User: How does this 64-residue minibinder sit on its target, a bacterial response regulator receiver?

Target: MNKEVLAAVSDMIFAAKINGAATQAEVNVTFVKSLEKLIERATNLTPKLIILDLNNPRFDSITAIKELKSNQALCAIPIVGFLSHVQVELRRQAQEIGCDVTIPRSQFNTNLVDILSGQYPSQKTK

Starting design: MSLRELLKKLGINLDEDFDEEELKELLYAYIKVGKNGKYDPKYYEKYKKYIKEHDYEGLYKFLQ

Computed backbone of the complex, before any changes:
Amino acid sequence: MNKEVLAAVSDMIFAAKINGAATQAEVNVTFVKSLEKLIERATNLTPKLIILDLNNPRFDSITAIKELKSNQALCAIPIVGFLSHVQVELRRQAQEIGCDVTIPRSQFNTNLVDILSGQYPSQKTK
Amino acid sequence: MSLRELLKKLGINLDEDFDEEELKELLYAYIKVGKNGKYDPKYYEKYKKYIKEHDYEGLYKFLQ
């Protein structure tokens, strides 16, 4: 069973939380900090899930989603993006370009083990 | 043992672009919030000593 998860997050406390939850979910999370490495590792690992902090100031998540979804080898990989709930326009933009799941940062944090296990929370209409 | 090797033994996988300072930052974050680690504030000076001395083998064994 594929247990590889790829994550682009810049907050080291959050990365440590993700890694702790990964142990509980029995998945391997690999962290990347650049678009180039994201694509390289997605190609090499064929992960079951890609996680993006959409508010990451050092990582162009919008371009990353576009590139992942335009690549025939990678477009089927689910993308979960998390962001501040006040970023309504960013959330809409991410959804429009193909981010499969967008959730508020607090909801991502609460459901981290489930998300890593491939179980995404219901998205609120607002 | 390098810092990168320590993090890998702790189950933390990283691309090659993370620099030494970022690896230290992540190590401290792991110690503080890791769910399988036994973070205990009374040992904070001991964690710092292992890291300052680059004794990552000792730190790994201490965290087990």

Reply: A binder loop runs along a target strand, with binder N13 and D15 forming backbone hydrogen bonds to target F31. Binder F18 lies against target M12, F31, V32 and K33, while binder E16 and E22 pair with nearby positive charges. The binder's second helix covers target M12, I13, A16 and K17. All structures and outcomes here are computed predictions, not laboratory measurements.

User: Binder D15 touches target F31, V32, K33 and K37, while binder E25 and L26 meet target M12. Is the D15->Y + E25->W + L26->Y variant predicted to retain less affinity than the start?

Reply: Yes, far less is predicted. No reliable bound arrangement emerges, so the new contacts are unknown. Three large aromatic rings added together may crowd the interface.

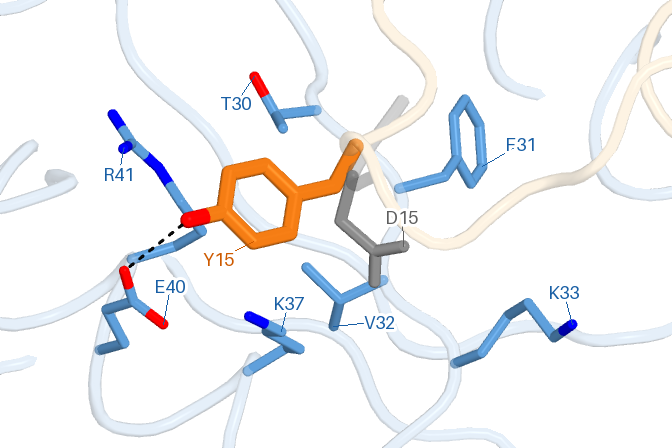
Binder D15->Y near target F31, V32, K33 and K37, with the old side chain gray, the new one orange and target residues blue. Only one of the repeated predictions is pictured each time, with dashes for its possible hydrogen bonds; some don't hold up in repeat predictions, and the text doesn't count them.

User: Binder I12 rests on target N19 and F31, binder D17 on target K33 and K37, and binder N36 has no steady contact. Is I12->P + D17->S + N36->I worth synthesizing for tighter binding?

Reply: No, it is expected to bind far worse, and its placement is uncertain. Proline might distort the loop just before it pairs with the target strand.

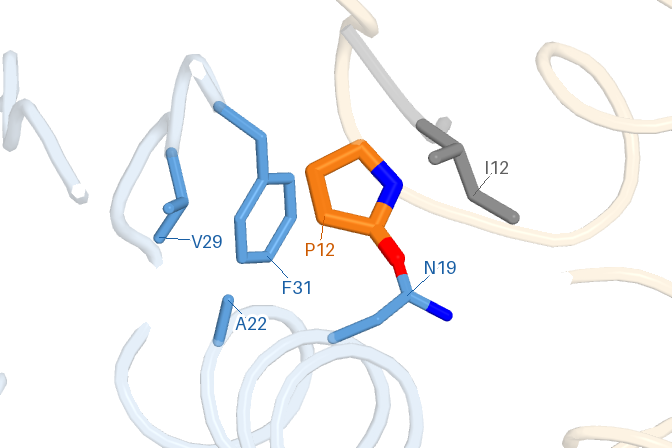
Binder I12->P near target N19, V29 and F31.

User: Binder E16 and E22 form salt bridges, D17 touches the target's lysines, and F18 lies against target M12 and the strand. Is predicted binding better with E16->R + D17->Q + F18->P + E22->D?

Reply: No, predicted binding is far worse, with no dependable pose. Losing the aromatic ring and putting arginine beside target K37 and R41 are both plausible costs.

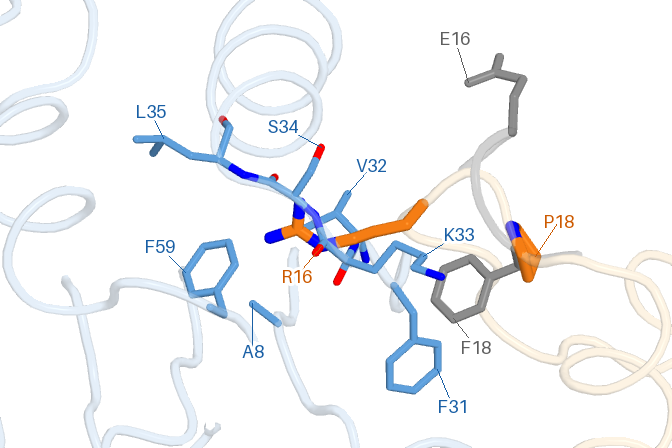
Binder F18->P + E16->R, overlaid on the earlier design's pose, near target F31, V32 and K33.

User: Binder E16 pairs with target K37 and R41, and binder V33 covers target I13, A16 and K17. Binder K35 and N36 lack steady contacts. Does E16->N + V33->A + K35->N + N36->D retain less modelled affinity?

Reply: Yes, modelled affinity falls sharply, and the binder finds no clear seat. Neutralizing the acid and shortening the valine may weaken two separate parts of the interface.

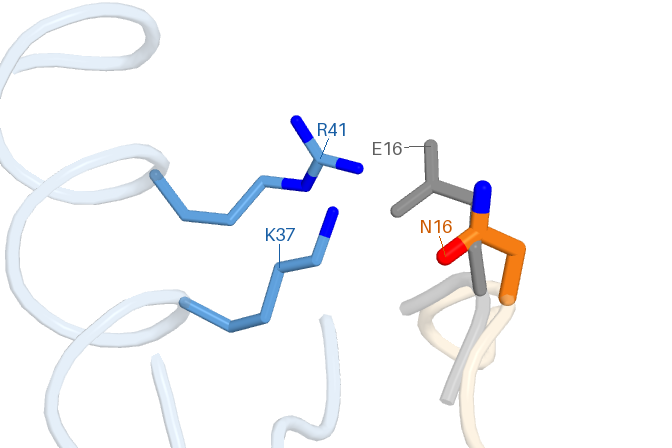
Binder E16->N near target K37 and R41.

User: Binder L14, D15 and D17 follow the target strand and its neighbouring lysines, and binder L26 touches target M12. Is L14->N + D15->E + D17->S + L26->E worth making?

Reply: No, it is predicted to bind far worse. Its contacts cannot be assigned, but replacing two leucines with polar residues probably suits the greasy target F31 and M12 poorly.

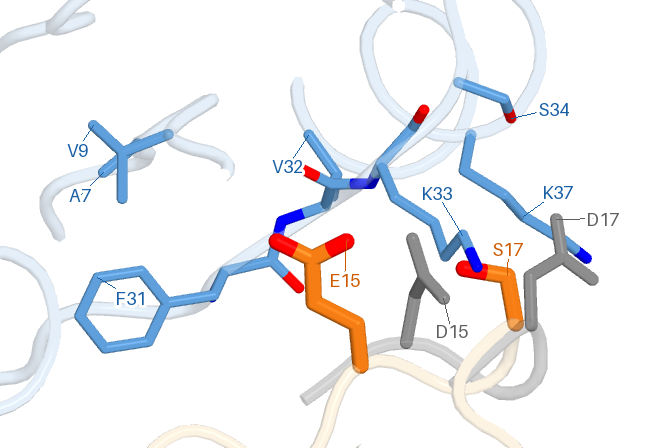
Binder D15->E + D17->S, overlaid on the earlier design's pose, near target F31, K33 and K37.

User: Binder D15, D17 and E22 all touch target K33, while binder V33 reaches target I13, A16 and K17. Does D15->E + D17->E + E22->M + V33->R improve computed binding?

Reply: No, computed binding is much worse, without a trustworthy pose. Methionine cannot keep the salt bridge to target K33, and arginine may be repelled by target K17.

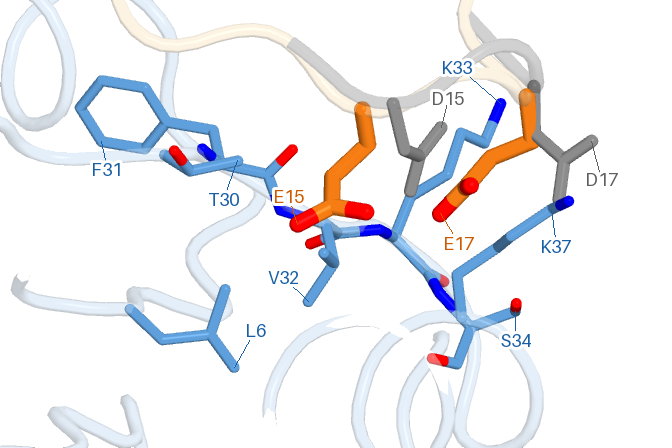
Binder D15->E + D17->E, overlaid on the earlier design's pose, near target V32, K33 and K37.

User: Binder I12 and V33 supply hydrophobic contacts, and E16 and E22 supply salt bridges. Is I12->T + E16->H + E22->S + V33->T expected to retain less affinity?

Reply: Yes, far less is expected, and the complex is poorly defined. Threonine resembles valine in shape but is more polar, so poorer burial may compound the loss of both acids.

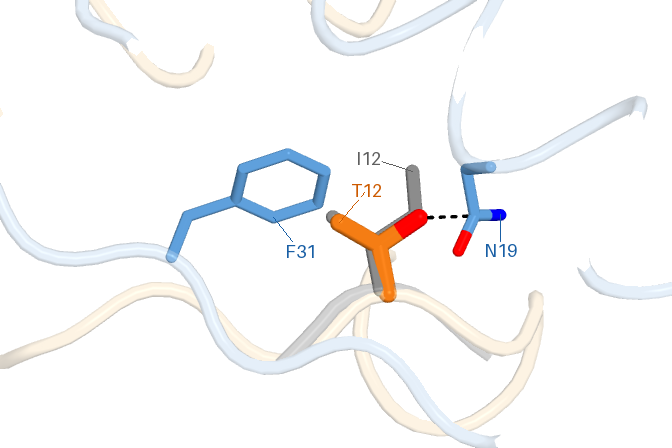
Binder I12->T near target N19 and F31.

User: Binder L14 touches target F31, binder E25 and L26 touch target M12, and binder K35 has no steady partner. Does L14->A + E25->D + L26->R + K35->P merit synthesis?

Reply: No, predicted binding is far weaker, with no settled position. Trimming one leucine and replacing the other with a charged residue could strip away hydrophobic packing.

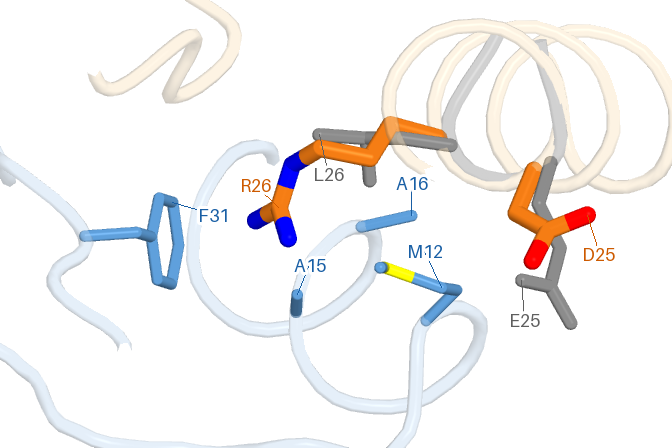
Binder L26->R + E25->D, overlaid on the earlier design's pose, near target M12, A15, A16 and F31.

User: Binder L26 touches target M12, while binder Y47 and E57 make no steady target contact. Is predicted binding better with L26->F + Y47->F + E57->D?

Reply: Yes, it is predicted to bind better, and all three changes enter the best design so far. Binder F26 spreads across target M12, A15, A16 and F31. Binder D15 gains a salt bridge to target R41 but loses its hydrogen bond to target K33, and binder I12 loses its packing.

The ring plausibly fills space above the target's small alanines. The other two changed residues still lack target contacts, though their contribution cannot be separated.

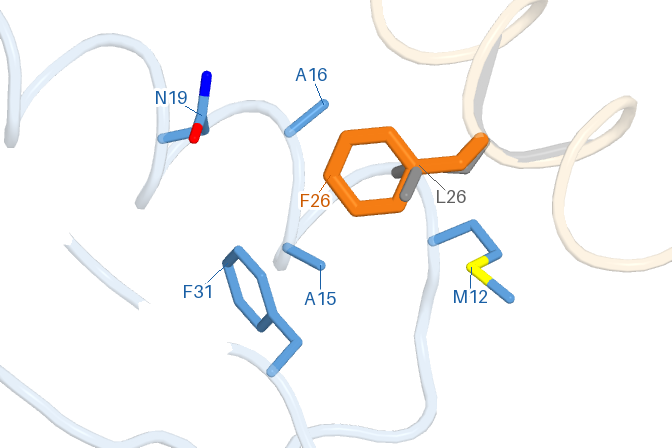
Binder L26->F near target M12, A15, A16 and F31.

User: Binder I12 now only grazes target N19, binder D15 pairs with target F31 and R41, and binder F18 lies on target M12 and the strand. Does I12->T + D15->Q + F18->Y retain less predicted affinity than the best design so far?

Reply: Yes, it is predicted to retain less. Binder T12 meets target N19, and binder Y18 hydrogen-bonds to the backbone of target V32. However, binder Q15 keeps the backbone pairing without the salt bridge, and binder F26 leaves target F31. Added hydrogen bonds may not repay the cost of taking polar groups out of water.

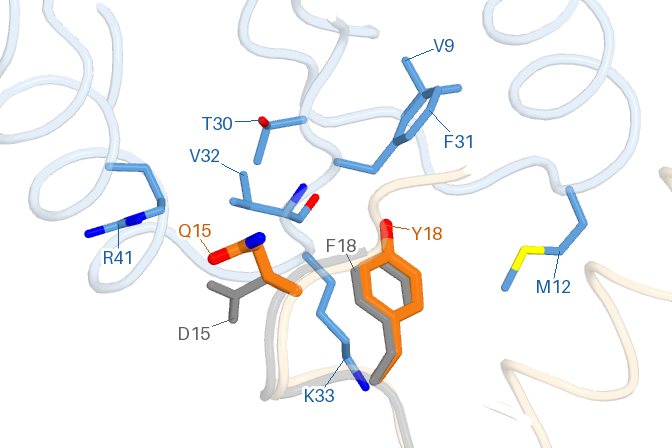
Binder D15->Q + F18->Y near target M12, F31, V32 and R41.

User: With binder I12 brushing target N19, binder D15 bridging to target R41 and binder E22 to target K33, is I12->Y + D15->W + E22->Q worth synthesizing?

Reply: No, it is expected to bind far worse. Binder Y12 reaches target A16, N19 and F31, and binder W15 keeps the strand pairing, but binder Q22 offers target K33 only a hydrogen bond. Both salt bridges vanish, binder F18 loses target M12, and binder F26 loses target A16. Those losses probably outweigh the added aromatic surface.

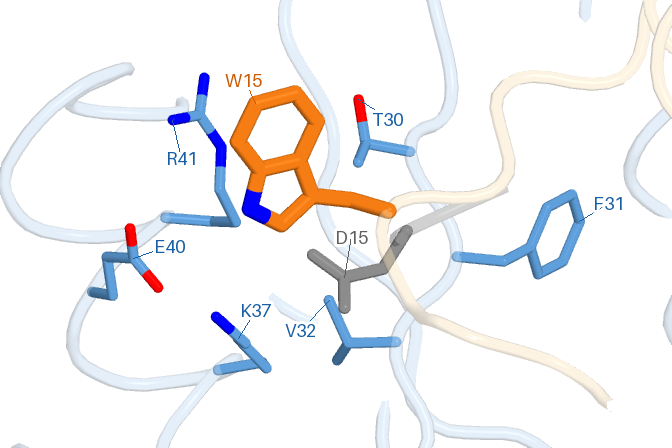
Binder D15->W near target F31, V32, K37 and R41.

User: Binder E22 meets target M12 and K33, binder A29 sits against target M12 and I13, and binder Y30 skims target A16. Does E22->I + A29->M + Y30->K improve modelled binding?

Reply: No, modelled binding is far worse, and no convincing pose remains. Isoleucine removes a charge pair, and methionine may be too long for the alanine's space.

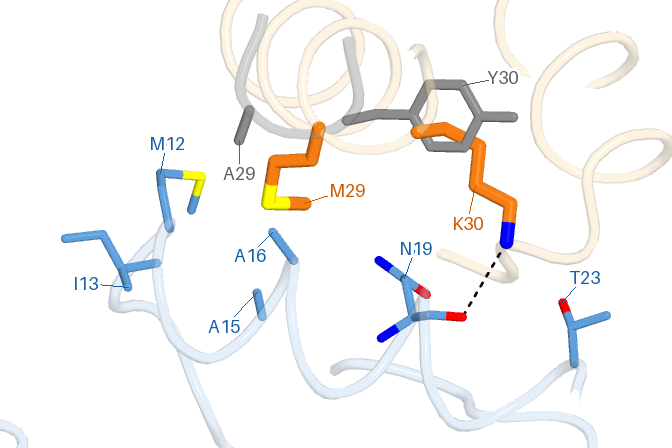
Binder A29->M + Y30->K near target M12, I13 and A16.

User: Take those same positions plus binder F26, which covers target M12, A15, A16 and F31. Does E22->S + F26->Y + A29->Y + Y30->R retain less computed affinity?

Reply: Yes, computed affinity is far lower. Binder Y26 hydrogen-bonds to target N19, and binder Y29 still meets target M12 and I13. Yet binder S22 loses the salt bridge, R30 finds no steady partner, and V33 comes away from target A16 and K17. Extra bulk may stop the helix from lying flat.

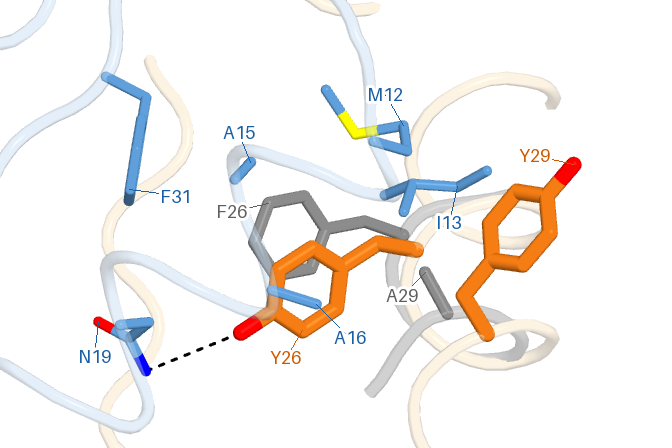
Binder F26->Y + A29->Y near target M12, I13, A16 and N19.

User: Binder D15 contacts target F31, V32, K37 and R41, and binder E22 contacts target M12 and K33. Binder I31 and K46 have no steady target partners. Is D15->A + E22->D + I31->G + K46->R worth making?

Reply: Yes, likely so: predicted binding improves, and all four changes carry forward. Binder A15 gives up the salt bridge but keeps the backbone bond to target F31 and contact with target V32. Binder D22 preserves the charge pair with target K33. Binder F26 loses target F31, while binder D17 gains hydrogen bonds to the backbone of target K33 and S34 and to the S34 side chain.

A smaller residue may let the loop settle more closely, although no single change can take the credit.

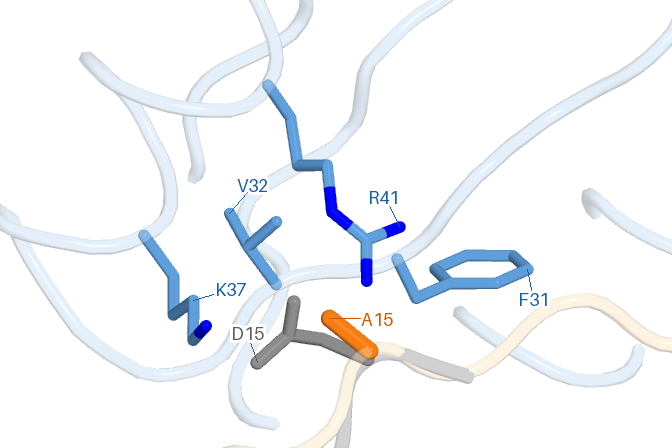
Binder D15->A near target F31, V32, K37 and R41.

User: Binder E16 now only brushes target K37 and R41, and binder G34, Y39 and I51 lack steady target contacts. Is predicted binding better with E16->D + G34->A + Y39->P + I51->L?

Reply: No, it is predicted to be worse, even though binder D16 forms salt bridges with both target residues. The other three still make no steady contact. The contacts do not explain the decline, which might reflect strain within the binder.

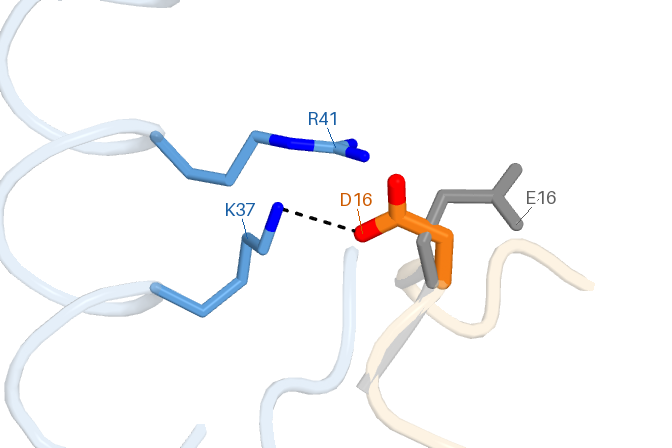
Binder E16->D near target K37 and R41.

User: Binder F18, D22 and F26 surround target M12, with D22 also pairing with target K33, and binder V33 rests on target A16 and K17. Is F18->L + D22->N + F26->L + V33->N expected to retain less affinity?

Reply: Yes, much less is expected, and the binder cannot be placed reliably. Removing two rings, a charge and a hydrophobic contact together probably dismantles too much of the interface.

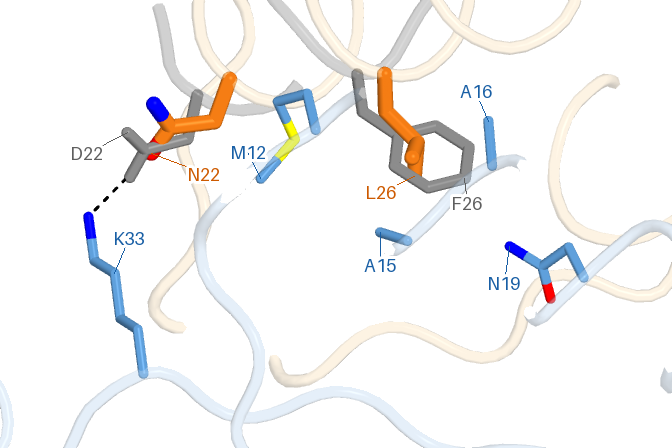
Binder F26->L + D22->N near target M12, A15, A16 and K33.

User: Binder F18 touches target M12, F31, V32 and K33, whereas binder G34 and Y43 have no lasting contact. Is F18->W + G34->A + Y43->F worth synthesizing?

Reply: No, it is predicted to bind far worse. Binder W18 loses target V32, and binder D22 no longer presses against target K33. The larger ring may fit poorly, but G34->A also appears in an earlier unfavourable variant and could contribute.

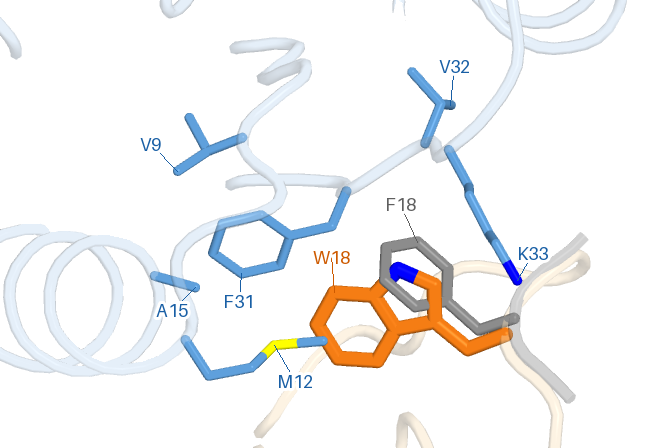
Binder F18->W near target M12, F31, V32 and K33.

User: Binder E16 still only grazes target K37 and R41, and binder H54 and K61 have no steady target partners. Does E16->D + H54->N + K61->R improve predicted binding?

Reply: No, predicted binding is about the same, so these changes are not kept. Binder D16 again forms both salt bridges, and binder V33 gains contact with target I13. Perhaps these charge pairs do little more than replace favourable interactions with water.

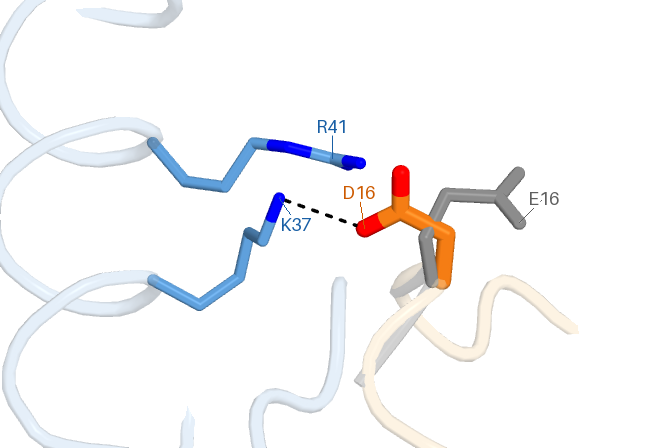
Binder E16->D beside target K37 and R41.

User: Which design is best overall?

Reply: The one carrying D15->A + E22->D + L26->F + I31->G + K46->R + Y47->F + E57->D. It is predicted to bind far better than the start, with a confidently modelled interface.

Final design: MSLRELLKKLGINLAEDFDEEDLKEFLYAYGKVGKNGKYDPKYYERFKKYIKEHDYDGLYKFLQ

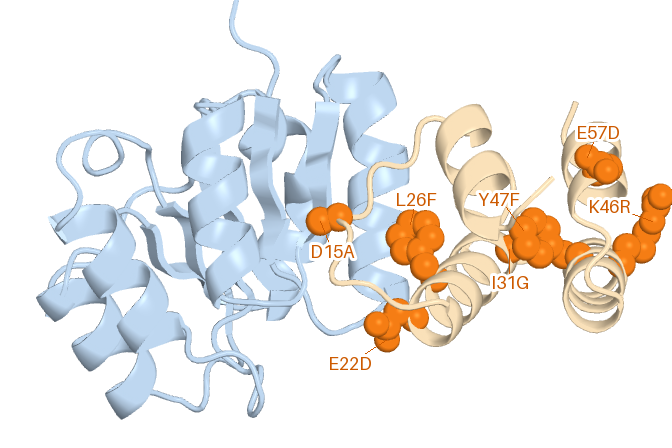
The whole final complex, with the target pale blue, the binder pale orange and side chains that differ from the start as orange spheres.

User: What does this target want from a binder?

Reply: The predictions favor a loop paired with the target strand and hydrophobic cover around target M12. In the loop, binder N13 and A15 bond to the backbone of target F31, binder L14 covers its ring, and binder D17 hydrogen-bonds to target K33 and S34. Around target M12, they favor phenylalanine at binder positions 18 and 26, and an acid at 22 that also reaches target K33. Compact, nonpolar binder A29 and V33 suit the target helix.

They disfavor variants with bulk at binder positions 15 or 29, proline in the pairing loop, polar replacements at 14, 26 or 33, or no acid at 22, although all of these come bundled with other changes. Extra salt bridges from binder position 16 bring no evident predicted gain, so the packing and backbone pairing come first.